# A minibinder on the strands of a nonstructural protein

The surface covered by this 91-residue minibinder was a largely hydrophobic stretch of β-strands and adjoining loops on its target, a nonstructural protein or one domain of it. All structures and effects on binding described here are a model's predictions, presumably sensible estimates, but never measured.

Target sequence: MAHSDAVYVIHDRLINADVFMFMAQHDGIAKGHLHSFCNRCRRTDFALYRVAAFDCVDDVMVPVNAERVYLCDAKPEYLEQEDGNFEA

Starting binder sequence: MSEEERRREEERERDYEVAKEAEEVVKEFREEYPPGKSGLSAEEKVRILIRRLEDLAEQLSSAGKSALLANILKKSGAPGELTEENKRFLR

Structure prediction before any mutation:
């Protein structure tokens, strides 16, 4: 089984610039990073893109996808109140 | 073989050869500044590696540049913030 990691960026729509880059194993994990990022910044004007996908073969990262892929925008409900309507 | 397939093959071969050279630069850097002993912050490590790797990065495809930067951030223990400084790497 090929184990594909990917590179993601968080795009700030207010300044039209990518502002954060990270790696994650799949898109679901990356969306969790976006959610956490929004809470740290206290805003949701961000979008998530995947900018590279690659295999890590013998410690060499080989790109297998060069396209910038839009995944989602952050949502206002990502900014959870500290007093929280969400139950754990 | 189509022209598109030939171009992608050449790009991949170049990316692979450049990535091997970049890996040597990273190995030399980590010997020079061992993790936990160097006194350098993650941000300082990123700055140094970007400066040492920027000429190689120019030879990479867009995907290759992104992969190398992500690896630099990972190997340096950096938080992943894209600054004007490390964005030059992706140009």

Initially, the binder's third helix set A63, A67, L69 and A70 against target V7, M21, M23, F54 and A66, while Y16 in its first helix met target V60. A binder loop, G80 to L82, ran along target strand D18 to M21. Each mutant was made from, and compared with, the best design so far, called the template.

## 1. L73I and L82H

With L73I and L82H together, the modelled interface deteriorated. In the template, L73 in helix 3 grazed target M21, while loop residue L82 lay against D18, V19, F20 and M21. The mutant could not be placed reliably, and neither substitution could be blamed alone.

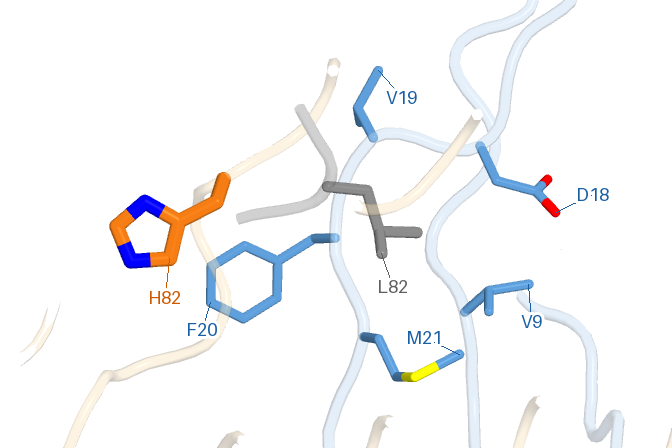
L82H overlaid on the template's pose, with the old side chain gray, the new one orange and target V9 and D18 to M21 blue. Each close-up shows one of several predicted models, with close polar atoms joined by dashes; the text goes by what most predictions agree on, which may be fewer bonds.

## 2. G64Y

The modelled interface deteriorated with G64Y. This helix 3 glycine had only brushed target P63. A tyrosine ring may have lacked room there, although the mutant's position was too uncertain to tell.

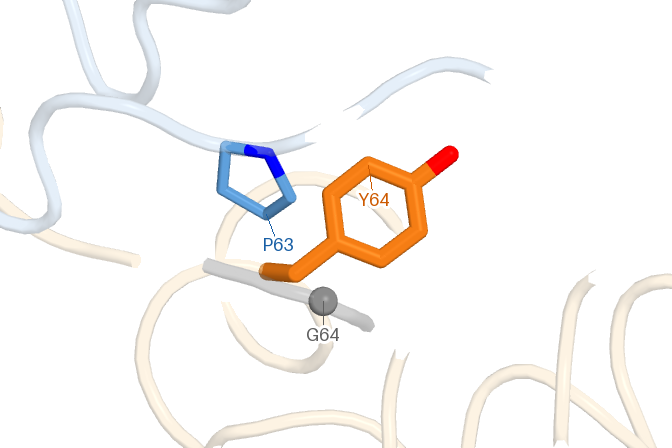
G64Y overlaid on the template's pose, beside target P63.

## 3. S66V

S66V left the modelled interface essentially unchanged. Serine in helix 3 had skimmed target V7, M21 and V51, whereas valine rested on V7. The firmer nonpolar contact brought no clear benefit, and the template was retained.

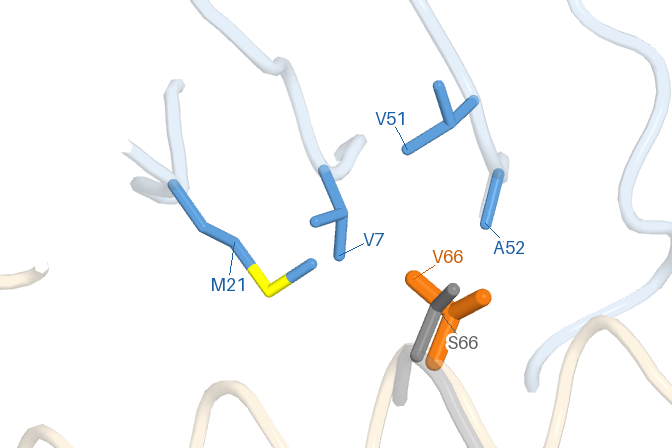
S66V among target V7, M21, V51 and A52.

## 4. L82R

L82R made the modelled interface deteriorate. Leucine had covered the target strand from D18 to M21, and with arginine no dependable arrangement emerged. A charged group presumably suited this mostly nonpolar patch poorly.

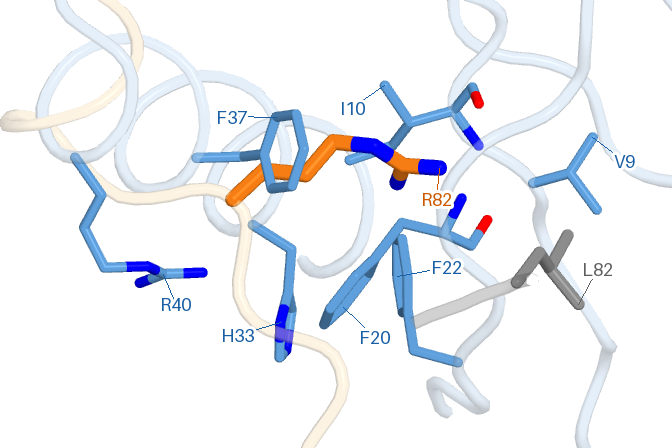
L82R overlaid on the template's pose, with target residues including V9, F20, F22 and F37.

## 5. A67V

With A67V, the modelled interface improved greatly. Alanine in helix 3 had reached only target F54; valine also engaged M61 and P63, and binder N71 gained contact with M61. The added methyl groups probably filled spare hydrophobic space. This mutant became the template.

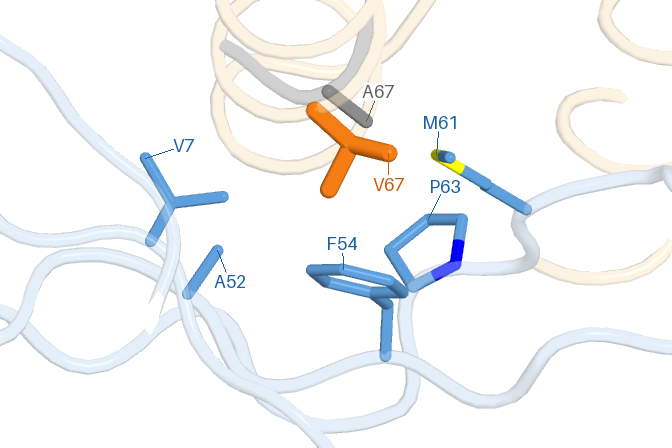
A67V facing target V7, A52, F54, M61 and P63.

## 6. R12V and L69V

Combining R12V with L69V caused a severe deterioration of the modelled interface. R12 in helix 1 had lightly touched target P63 and V64, and L69 in helix 3 had leaned on M21. Shortening the leucine may have cost that contact, but the mutant had no reliable placement and the two effects were inseparable.

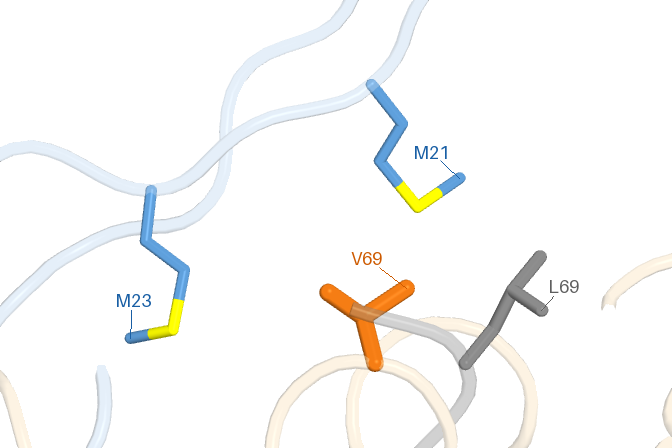
L69V near target M21 and M23.

## 7. S62P

The modelled interface held steady with S62P. Neither serine nor proline at this helix 3 position kept a lasting contact with the target, which probably explained the indifference. Proline was not carried forward.

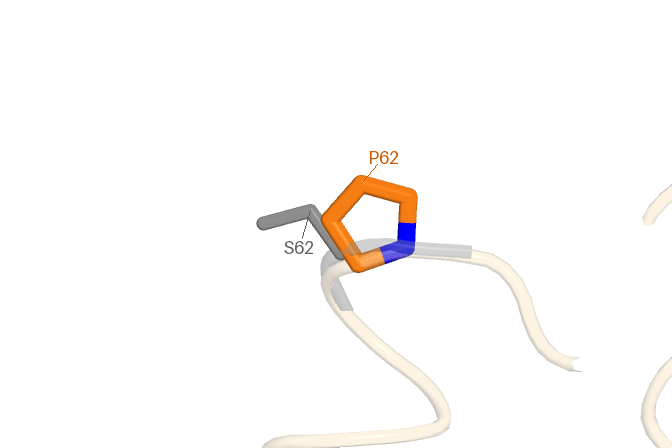
S62P, with no target residue close enough to be drawn.

## 8. L82A

After L82A, the modelled interface deteriorated sharply. Alanine still touched target V19 but lost the backbone hydrogen bond to it, along with packing against D18, F20 and M21. Binder A70 and L73 also left M21, and a new contact between binder K74 and target M23 did not compensate. Leucine thus appeared to anchor the loop and help seat the neighbouring helix.

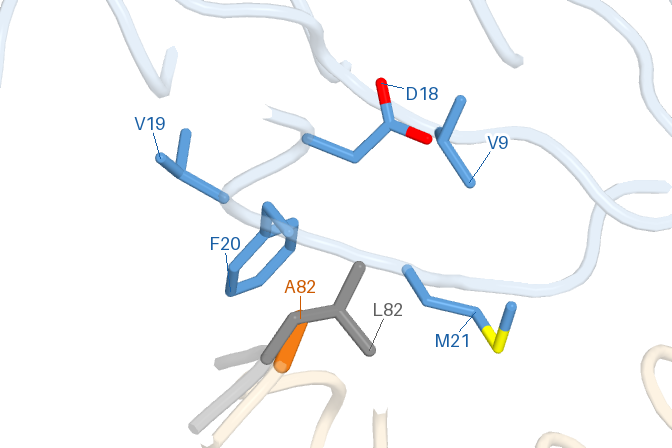
L82A beside target V9 and D18 to M21.

## 9. E23Q

E23Q made no appreciable difference to the modelled interface. Glutamate in helix 1 had scarcely reached target D59 and V60; glutamine lay against D59 and hydrogen-bonded to the backbone of D58. That bond may merely have replaced one to water. The template kept E23.

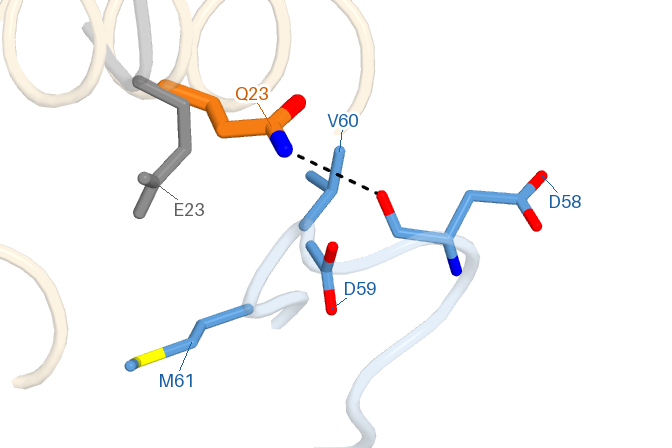
E23Q beside target D58, D59, V60 and M61.

## 10. L82R

On the template now carrying V67, L82R made the modelled interface deteriorate markedly. Arginine kept the backbone hydrogen bond to target V19 and formed a salt bridge with D18, but gave up M21. Binder L73 also lost M21, and binder K87 its hydrogen bond to the D18 backbone. The charge pair was apparently a poor exchange for these contacts.

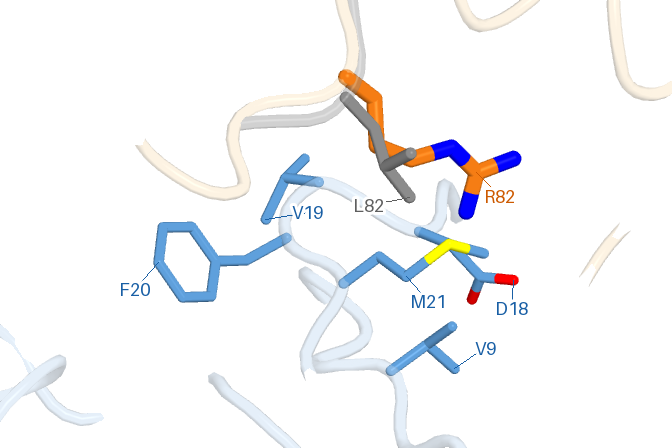
L82R against target V9 and D18 to M21.

## 11. G64Q

G64Q led the modelled interface to deteriorate. Glutamine pressed on target P63, which glycine had only grazed, while binder D15 lost its own contact with that proline. Together with G64Y, this suggested that a large side chain here hindered the approach of the surrounding binder.

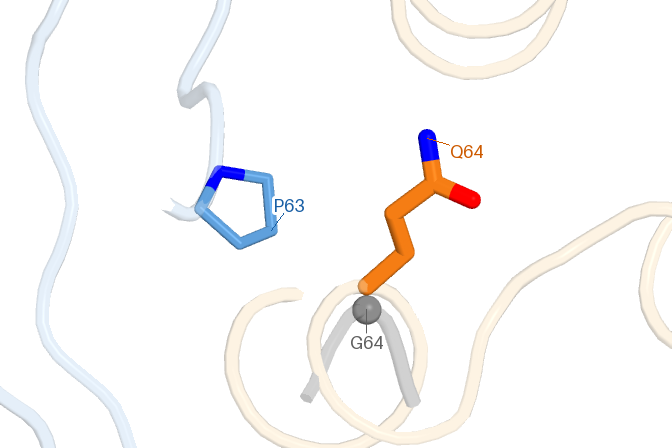
G64Q next to target P63.

## 12. G80W

The modelled interface deteriorated steeply with G80W. Tryptophan preserved the loop's backbone hydrogen bond to target M21 and added packing against F20, M21 and F22, so the contacts did not explain the result. The loop may have needed a backbone conformation that glycine adopts most easily.

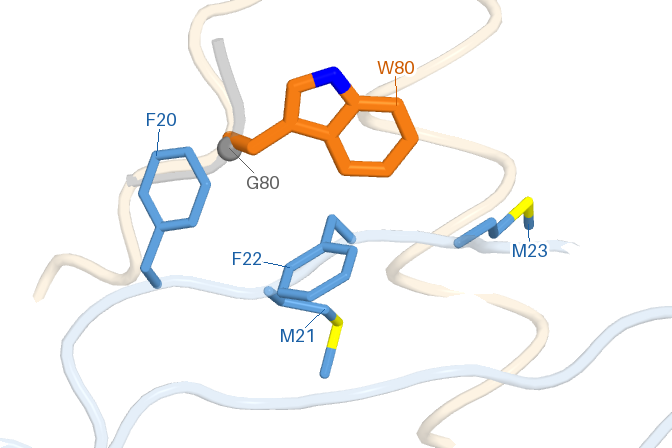
G80W along target F20, M21, F22 and M23.

## 13. V67F

V67F brought a large deterioration in the modelled interface. Phenylalanine met target F54, M61 and P63, as valine had, but binder D15 and A63 lost P63, and binder N71 lost M61. The ring probably propped the surfaces apart, overfilling a space that alanine had underfilled.

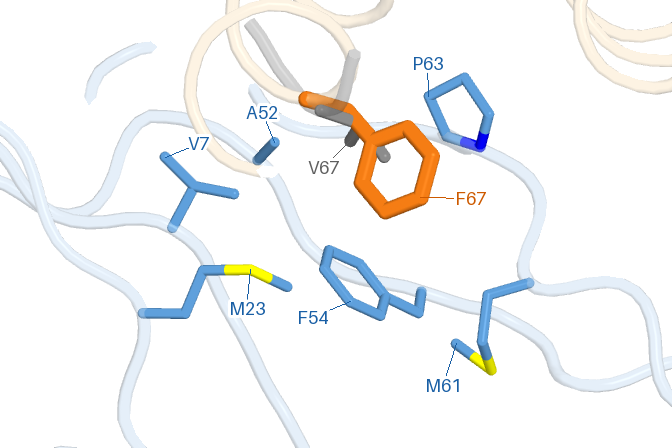
V67F among target residues including F54, M61 and P63.

## 14. A19M and S66N

When A19M and S66N were combined, the modelled interface improved. Both original residues had made only glancing contacts. Methionine now reached from helix 1 to target M61, and asparagine from helix 3 to V51, although binder A63 lost P63 and binder E81 lost F20. Neither substitution could be credited alone, and both entered the template.

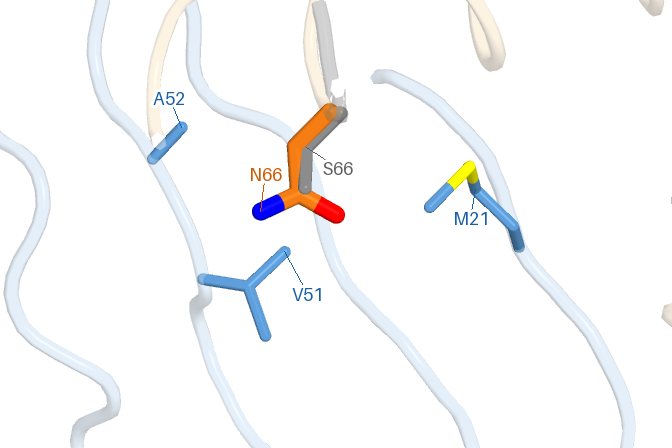
S66N near target M21, V51 and A52.

## 15. M19Y

With M19Y, the modelled interface deteriorated strongly. Both side chains lay against target M61, so the contacts offered no explanation. Flexible methionine, like small alanine, may have fitted where a rigid ring could not.

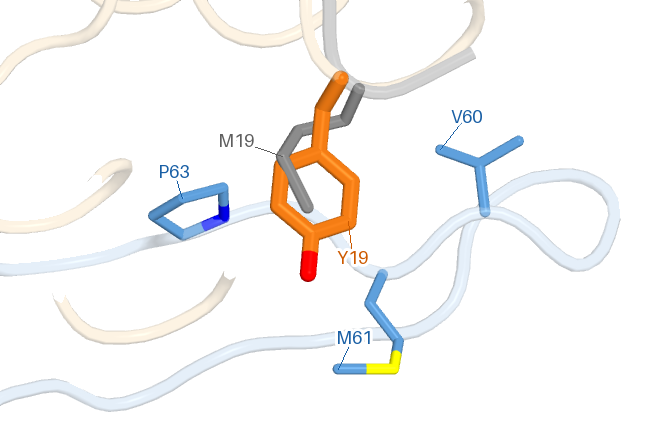
M19Y beside target V60, M61 and P63.

## 16. Y16V and L73S

Y16V and L73S together made the modelled interface deteriorate severely. Tyrosine in helix 1 had spanned target V60 and V62, whereas valine reached only V62. In helix 3, serine lost leucine's contact with target M21. Both substitutions removed nonpolar packing, and either or both could have been responsible.

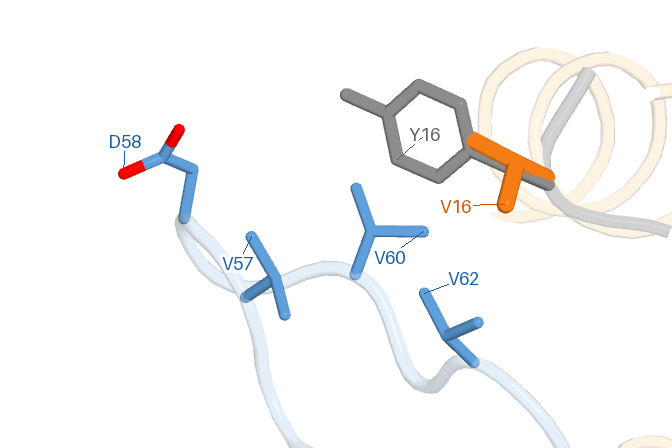
Y16V facing target V57, D58, V60 and V62.

## 17. N66I

The modelled interface improved with N66I. Asparagine had rested on target V51, and isoleucine settled instead against V7 and A52. Binder M19 gained target P63 as binder V67 lost it, and binder A63 gained N65. Since valine had made no difference on an earlier template, reach probably mattered alongside hydrophobicity. This mutant became the template.

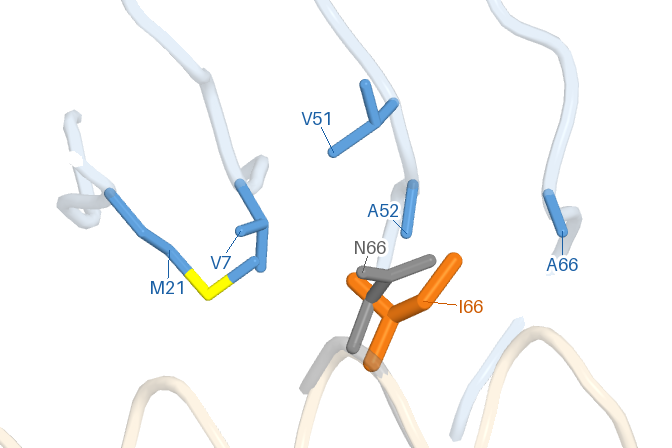
N66I among target V7, M21, V51, A52 and A66.

## 18. G80N and L82R

With G80N and L82R combined, the modelled interface deteriorated. Asparagine touched target F20 and arginine only V19. The loop's backbone hydrogen bonds to V19 and M21 disappeared, as did that from binder K87 to D18. Pairing with the strand seemed to have loosened, although each substitution's share was unresolved.

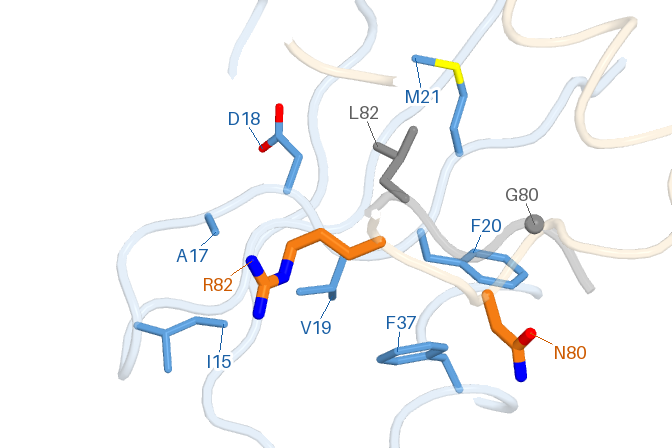
G80N and L82R with target residues including D18, V19, F20 and M21.

## The resulting design and the target's preferences

The best design was mutant 17, which carried A19M, S66I and A67V relative to the start. Its modelled interface was greatly improved over the starting one and was predicted with confidence.

Final binder sequence: MSEEERRREEERERDYEVMKEAEEVVKEFREEYPPGKSGLSAEEKVRILIRRLEDLAEQLSSAGKIVLLANILKKSGAPGELTEENKRFLR

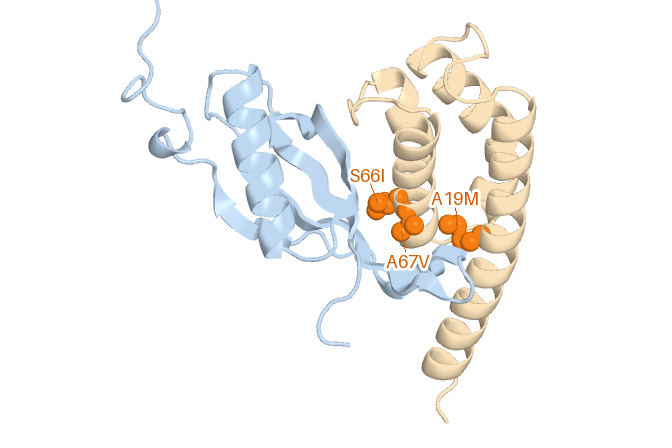
The final complex, with the target pale blue, the binder pale orange and side chains that differ from the start as orange spheres.

The predictions favored nonpolar side chains of well-matched size. In binder helix 3, this meant isoleucine at 66 against target V7 and A52, and valine at 67, rather than alanine or phenylalanine, against F54 and M61. Binder L69, A70 and L73 gathered around target M21, while in helix 1, Y16 covered target V57, V60 and V62, and M19 lay on M61 and P63. Support for Y16, L69 and L73 came only from contacts and double mutants.

In the loop, the predictions favored glycine at 80 and leucine at 82, with backbone hydrogen bonds to target M21 and V19, respectively. They disfavored a small or charged residue at binder position 82, large side chains at 64, and aromatic rings at 19, 67 and 80. New polar contacts to target D18 or D58 brought no net gain in predicted binding.